# An antibody Fv against a phage head-tail joining protein

The surface this antibody covers is formed mainly by two helices of a phage head-tail joining protein from Gammaproteobacteria. One presents a run of acidic side chains, followed by a small hydrophobic patch and a loop. The other contributes an isoleucine and a pair of arginines.

Target sequence: MAYTKDDIDTLDEAIVSGELTVKINGREITYRSIDELLRVRRHVCRIIAKQHGIKSNPLSGIVTRLDRGIR

Starting design: VH: QVQLQQWGAGLLKPSETLSLTCAVYGGSFSGSFWSWIRQPPGKGLEWIGEIGPRGRIDYNPSLKSRVTMSVDTSKNQFSLKVSSVTAADTAVYFCARISTGDGLEMVWGKGTTVTVSS VL: QSVLTQPPSASGTPGQRVSISCSGSSSDSEGMQVWWYQQLPGTAPKLLIFNNNFRPSGVPDRFSGSKSGTSASLAISGLRSEDEADYYCAAWDKSLGANVFGTGTKVTVL

A model of the two together, with the target as the first chain:
């Protein structure tokens, strides 16, 4: 459920190497393209930033629409 | 507007140690791949090594015994040392940075000319 | 370590299409992800293509990359005088544990 900086580093290594199969957040996922990996990376970065912002920003309700990709 | 600036001694005698530094300007950055590449006069490009975002270092095996790369995160600097230089180390040395924020971006320094006298 | 072979030169007139090959010699070449660089005279290289066929932002779409088996290709369509440069392919070589640059191709615009 919670993403980490290690997940970002794993995605970055996959993007640079062209590897579409990655293990992040305990799950092994094969993506369709490098473009999809770049989108996933952007999404994970937003979630990690929101996790830090939630601790320092009580108005976290603005962030909940960005959580639709989190399970 | 990310830019790389490079500096270091450009004229060396054989057996000396080449020391080059590359600095990042134009923003705050983390999670990057850092590389050194060189180009002898009139020749192609040769990869020296890379430091990944987790600190994994990979060196060109042909240079590995003489090469050290390091990062100073407090100064946003990336350094190269090549020991025991010979005329074969004469080249233009480039630093480069790969980041993946809003898509893949690669930025190169302008290069530093290094000459090893005979 | 001449793992990635390119033709030493290629040429065309303005508006033509020029293709540059990049060939690996080992079976590991089929899995390699090829990067392409442009080096204008007197300048640092610039990334044109990563992972065979992807363009970073700011690279014109007249530059395209492809790969089939152990061979990769960079194509320049609508050739312009500003495309006169050296072009290098590159890839990670698993057996060496290193990035390897191709031998380079000088493109001349006639």
């Amino acid at each position: 459920m919670a993403y980490t900086k290690d997940d970002i580093d794993t995605l970055d290594e996959a993007i640079v190497s062209g590897e579409l199969t990655v293990k992040i957040n305990g799950r092994e996922i094969t993506y369709r393209s490098i473009d999809e990996l770049l989108r996933v990376r952007r999404h994970v970065c937003r979630i990690i930033a929101k996790q830090h912002g939630i601790k320092s920003n009580p108005l976290s309700g603005i962030v909940t629409r960005l959580d639709r990709g989190i399970r | 507007q990310v830019q790389l600036q490079q500096w270091g001694a450009g004229l060396l005698k054989p057996s000396e140690t080449l020391s080059l530094t590359c600095a990042v300007y134009g923003g705050s950055f983390s999670g990057s791949f850092w590389s050194w590449i060189r180009q002898p006069p009139g020749k192609g490009l040769e990869w020296i090594g890379e430091i990944g975002p987790r600190g994994r270092i990979d060196y060109n095996p042909s240079l590995k015994s003489r090469v050290t790369m390091s990062v100073d995160t407090s100064k946003n600097q990336f350094s190269l040392k090549v020991s025991s230089v010979t005329a074969a180390d004469t080249a233009v040395y480039f630093c480069a940075r790969i980041s993946t924020g809003d898509g893949l971006e690669m930025v190169w320094g302008k290069g530093t000319t290094v000459t090893v006298s005979s | 370590q001449s793992v990635l072979t390119q033709p030493p030169s290629a040429s065309g007139t303005p508006g033509q299409r020029v293709s540059i090959s990049c060939s690996g010699s080992s079976s590991d070449s089929e899995g390699m992800q090829v990067w392409w660089y442009q080096q204008l005279p007197g300048t640092a290289p610039k990334l044109l293509i990563f992972n065979n066929n992807f363009r970073p932002s700011g690279v014109p779409d007249r530059f395209s990359g492809s790969k089939s088996g152990t061979s990769a290709s960079l194509a320049i369509s609508g050739l312009r005088s500003e495309d006169e440069a050296d072009y290098y392919c590159a890839a990670w070589d698993k057996s060496l544990g290193a990035n390897v640059f191709g031998t380079g191709t000088k493109v001349t615009v006639l």

Every structure and binding effect described here is a computational prediction, not a measurement. Antibody residues are labelled heavy or light and numbered sequentially along each chain.

## Round 1: isoleucine in place of light Phe54

Light Phe54, in CDR-L2, rests against target Ile34. Introducing isoleucine is predicted to leave binding essentially intact, and the starting design remains the current lead. Isoleucine keeps the contact, suggesting that a ring is not essential for it. Light Asn51 now meets target Ile34 instead of light Phe50 doing so, and heavy Arg54 loses its packing against target Glu13.

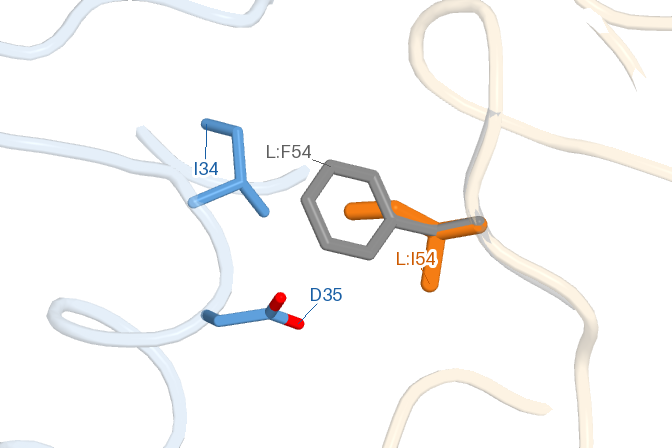
Isoleucine (orange) in place of light Phe54 (gray, overlaid on the new pose), beside target Ile34 and Asp35 (blue). These views use one predicted model apiece and draw its polar contacts as dashes; some don't hold up in repeat predictions, and the text doesn't count them.

## Round 2: tyrosine in place of heavy Arg54

Heavy Arg54, in CDR-H2, forms salt bridges with target Asp6 and Glu13, hydrogen-bonds to Thr10 and the Asp6 backbone, and lies against Asp9. In a word, the prediction for tyrosine is worse. The variant cannot be placed reliably, so any difficulty in fitting the bulky ring is conjecture.

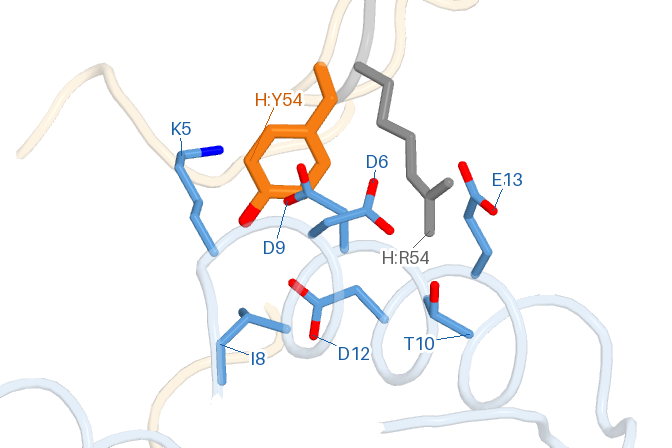
Tyrosine in place of heavy Arg54, overlaid on the earlier pose near target Asp6, Asp9, Thr10 and Glu13.

## Round 3: asparagine in place of heavy Arg54

The current lead still has arginine spanning target Asp6 and Glu13. For the asparagine variant, we'd expect binding to be weaker than the current lead's. No dependable pose emerges. A short amide may bring polar atoms near the helix without reaching suitable partners.

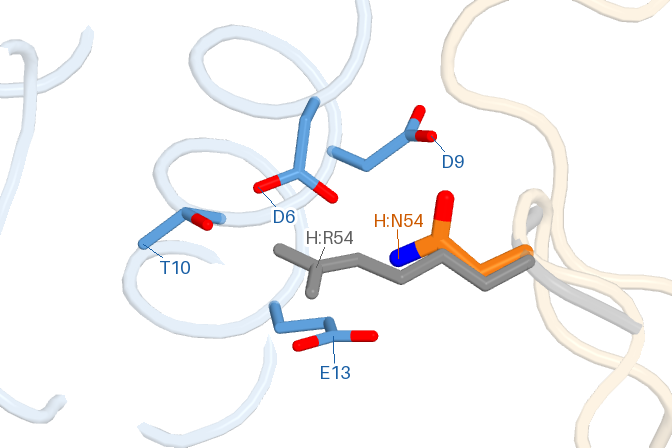
Asparagine in place of heavy Arg54, with target Asp6, Asp9, Thr10 and Glu13.

## Round 4: methionine in place of light Asn51

Light Asn51, in CDR-L2, hydrogen-bonds to the backbone of target Ile15. Introducing methionine is predicted to lower binding. Its placement is uncertain, but a methionine side chain cannot donate that hydrogen bond, which may account for the loss.

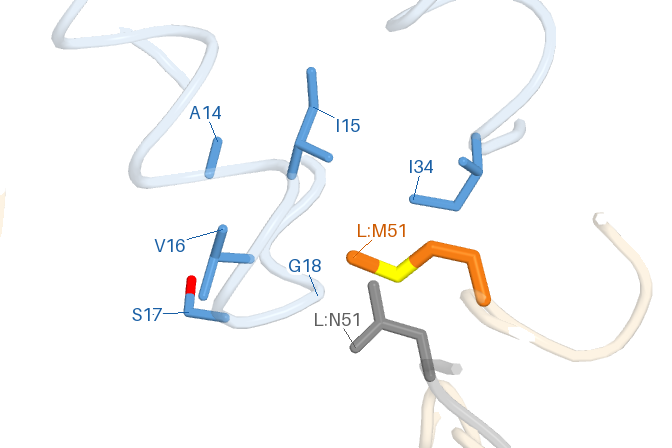
Methionine in place of light Asn51, with target Ala14 through Gly18 and Ile34.

## Round 5: threonine in place of heavy Arg54

Arginine reaches across target Asp9 and Thr10 as it makes its salt bridges. Summed up in a word, threonine's computed binding is worse. Its contacts are unresolved, though a polar group branching close to the backbone may fit poorly here.

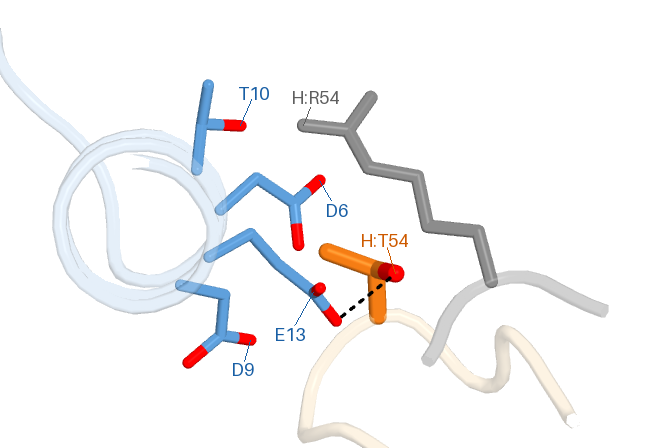
Threonine in place of heavy Arg54, with target Asp6, Asp9, Thr10 and Glu13.

## Round 6: aspartate in place of heavy Arg54

Arginine sets a positive charge among target Asp6, Asp9 and Glu13. For the aspartate variant, we'd expect weaker binding than the current lead's. There is no trustworthy pose, but repulsion from those carboxylates is a plausible cause.

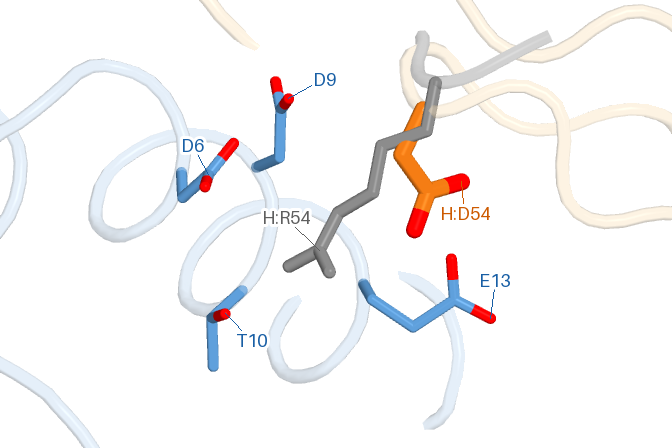
Aspartate in place of heavy Arg54, with target Asp6, Asp9, Thr10 and Glu13.

## Round 7: tyrosine in place of light Phe54

The phenylalanine ring makes a nonpolar contact with target Ile34. Introducing tyrosine is predicted to raise binding, and this variant becomes the current lead. Tyrosine preserves the packing and adds a hydrogen bond to the Ile34 backbone. The gain probably comes from its hydroxyl, which lets one side chain engage both parts of that target residue.

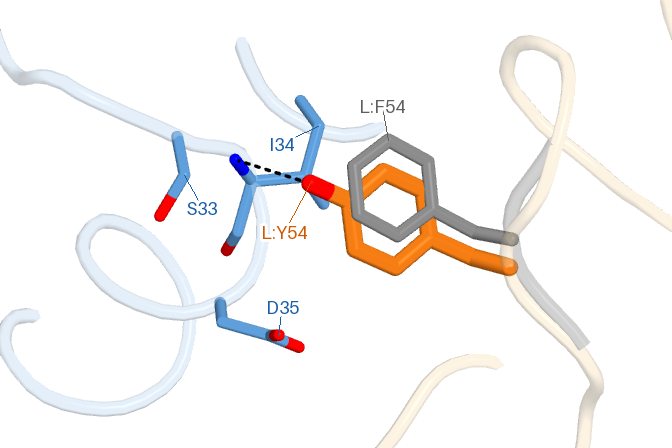
Tyrosine in place of light Phe54, with target Ser33, Ile34 and Asp35.

## Round 8: alanine in place of heavy Arg54

In the current lead, arginine pairs with target Asp6 and Glu13 and contacts Asp9 and Thr10. The one-word prediction for alanine is neutral, and arginine stays. The pose shifts, alanine touches only Asp9, and heavy Pro53 loses its contact with that residue.

These contacts do not explain the tolerance. It suggests that missing salt bridges alone may not account for the earlier results here, although those variants lacked light Tyr54.

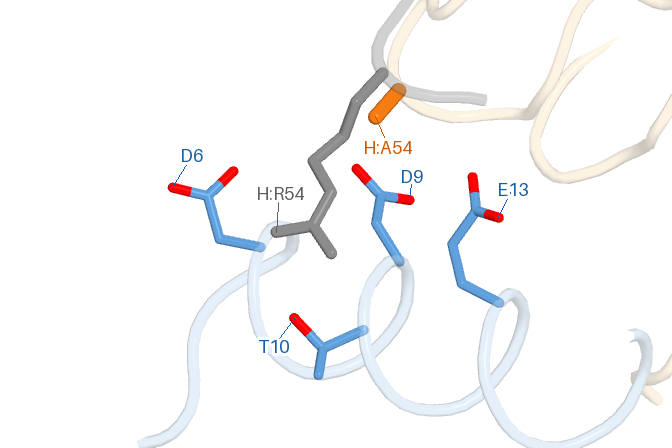
Alanine in place of heavy Arg54, with target Asp6, Asp9, Thr10 and Glu13.

## Round 9: asparagine in place of light Gln33

Light Gln33, in CDR-L1, leans on target Gly18 in the loop. For the asparagine variant, we'd expect stronger binding, and it becomes the current lead. The pose adjusts, and a hydrogen bond to the backbone of target Ser17 replaces the Gly18 contact. Being one methylene shorter seems to position the amide better at the helix end.

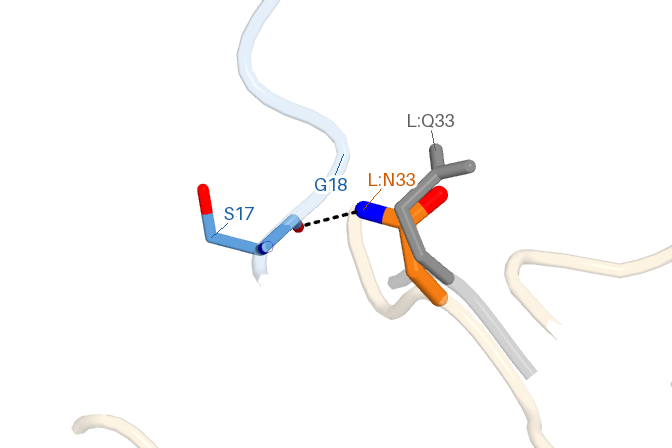
Asparagine in place of light Gln33, with target Ser17 and Gly18.

## Round 10: asparagine in place of heavy Thr100

Heavy Thr100, in CDR-H3, hydrogen-bonds to target Asp12 and Arg41 and sits against Ile15. Introducing asparagine is predicted to lower binding sharply. It still bonds to Asp12, packs against Arg41 and makes a backbone hydrogen bond with it, but the Ile15 contact disappears. Nonpolar fit may therefore matter more here than polar partners.

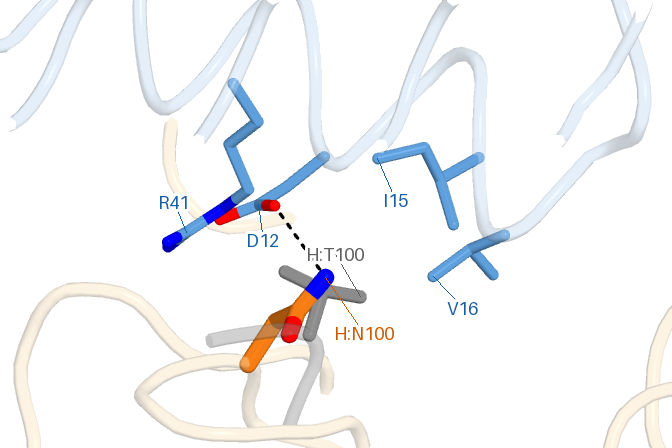
Asparagine in place of heavy Thr100, with target Asp12, Ile15, Val16 and Arg41.

## Round 11: arginine in place of heavy Gly52

Heavy Gly52, in CDR-H2, has no consistent contact with the target. In a word, arginine's modelled effect is neutral, so glycine remains. The new side chain only grazes target Glu13, while heavy Arg54 gains packing against target Asp6. The added charge forms no salt bridge, which may be why it brings no benefit.

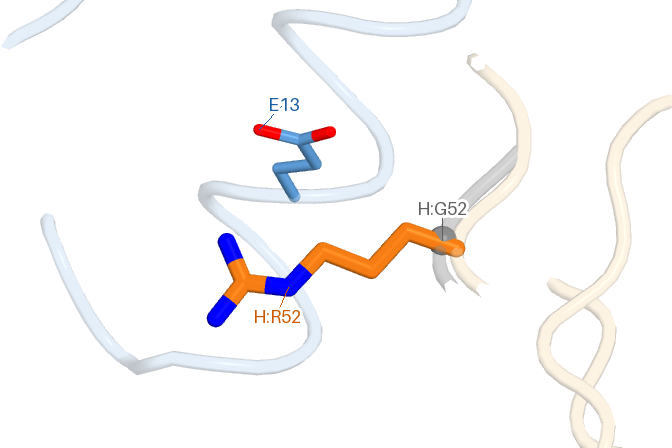
Arginine in place of heavy Gly52, with target Glu13.

## Round 12: serine in place of heavy Gly31

Heavy Gly31, in CDR-H1, just brushes target Asp12. For the serine variant, we'd expect binding on par with the current lead's, and it is not carried forward. Serine skims target Lys5, Ile8, Asp9, Asp12 and Arg41, apparently too lightly to matter.

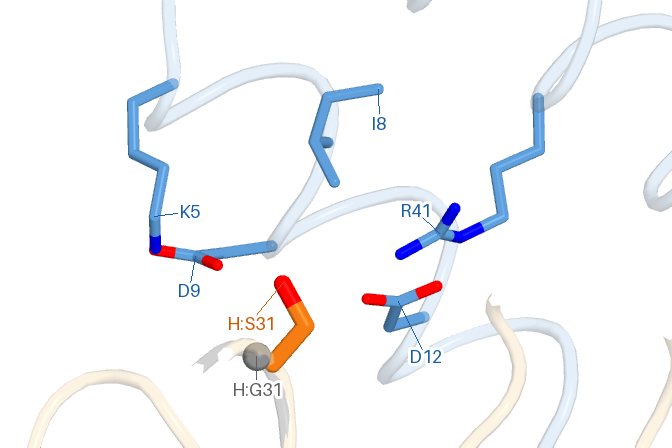
Serine in place of heavy Gly31, with target Lys5, Ile8, Asp9, Asp12 and Arg41.

## Round 13: glutamine in place of heavy Arg54

Arginine bridges target Asp6 and Glu13, bonds to Thr10 and lies along Asp9. Introducing glutamine is predicted to lower binding. The Asp9 contact and Thr10 hydrogen bond survive, but the salt bridges do not. Since alanine is tolerated, the cost may lie in confining a polar side chain without a compensating charge attraction.

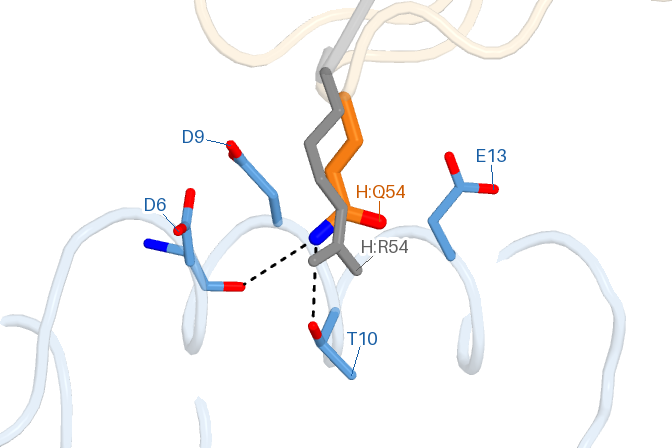
Glutamine in place of heavy Arg54, with target Asp6, Asp9, Thr10 and Glu13.

## Round 14: valine in place of heavy Thr100

Threonine combines hydrogen bonds to target Asp12 and Arg41 with packing against Ile15. The word for valine's predicted binding is better, and it joins the current lead. In a shifted pose, valine nestles against all three residues and makes a backbone hydrogen bond with Arg41. Heavy Arg54 also gains packing against target Asp6.

Valine keeps threonine's branched shape but exchanges its hydroxyl for a methyl. Together with the asparagine result, this suggests a site that rewards compact hydrophobic packing despite its charged neighbours.

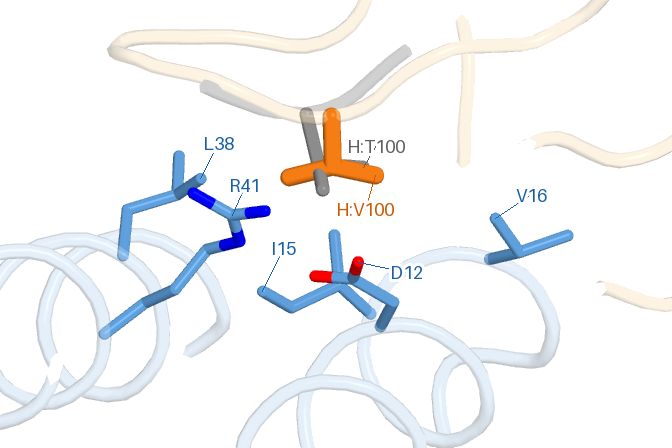
Valine in place of heavy Thr100, with target Asp12, Ile15, Val16, Leu38 and Arg41.

## Round 15: asparagine in place of heavy Phe33

Heavy Phe33, in CDR-H1, covers target Asp12, Glu13 and Val16. For the asparagine variant, we'd expect weaker binding than the current lead's. The pose moves and asparagine holds no lasting contact, probably because a small amide cannot replace the ring's broad surface.

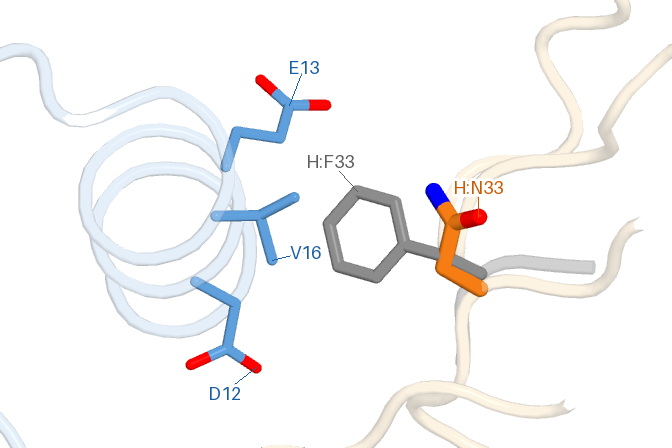
Asparagine in place of heavy Phe33, with target Asp12, Glu13 and Val16.

## Round 16: serine in place of heavy Gly31, alongside heavy Val100

Glycine now makes glancing contact with target Lys5 and Asp12. In a word, the prediction for serine is neutral, and glycine is retained. The pose shifts and serine hydrogen-bonds to target Asp9, perhaps merely replacing a bond to water.

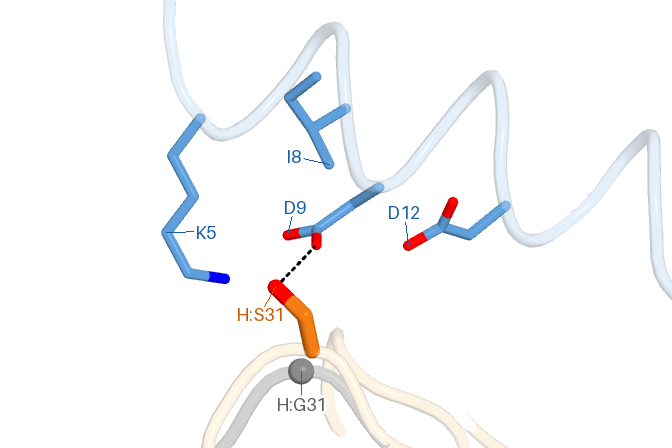
Serine in place of heavy Gly31, with target Lys5, Ile8, Asp9 and Asp12.

## The design with light Asn33, light Tyr54 and heavy Val100

The best design overall carries these three replacements. Its predicted binding is far better than the starting design's, with moderate confidence in the modelled interface.

Final design: VH: QVQLQQWGAGLLKPSETLSLTCAVYGGSFSGSFWSWIRQPPGKGLEWIGEIGPRGRIDYNPSLKSRVTMSVDTSKNQFSLKVSSVTAADTAVYFCARISVGDGLEMVWGKGTTVTVSS VL: QSVLTQPPSASGTPGQRVSISCSGSSSDSEGMNVWWYQQLPGTAPKLLIFNNNYRPSGVPDRFSGSKSGTSASLAISGLRSEDEADYYCAAWDKSLGANVFGTGTKVTVL

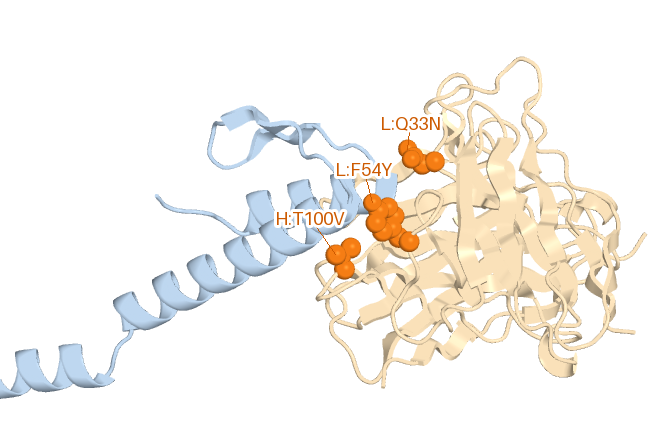
The whole final complex, with the target pale blue, the antibody pale orange and the side chains that differ from the start as orange spheres.

## What this target wants from a binder

The predictions favor nonpolar packing around target Ile15 and Val16: a compact, branched valine at heavy 100 and an aromatic ring at heavy 33. Asparagine is disfavored at both, especially heavy 100. Light Trp35 also covers target Val16, while heavy Pro53 and Asp102 meet target Asp9 and Arg42 respectively, but these three antibody positions are untested.

From the light chain, the predictions favor hydrogen bonds to the target's backbone: light Asn33 to Ser17, light Asn51 to Ile15, and light Tyr54 to Ile34. Methionine is best avoided at light 51.

Facing the acidic helix, arginine suits heavy 54 and alanine does about as well, whereas tyrosine, asparagine, threonine, glutamine and aspartate all weaken predicted binding. Serine at heavy 31 and arginine at heavy 52 are tolerated but offer no computed gain.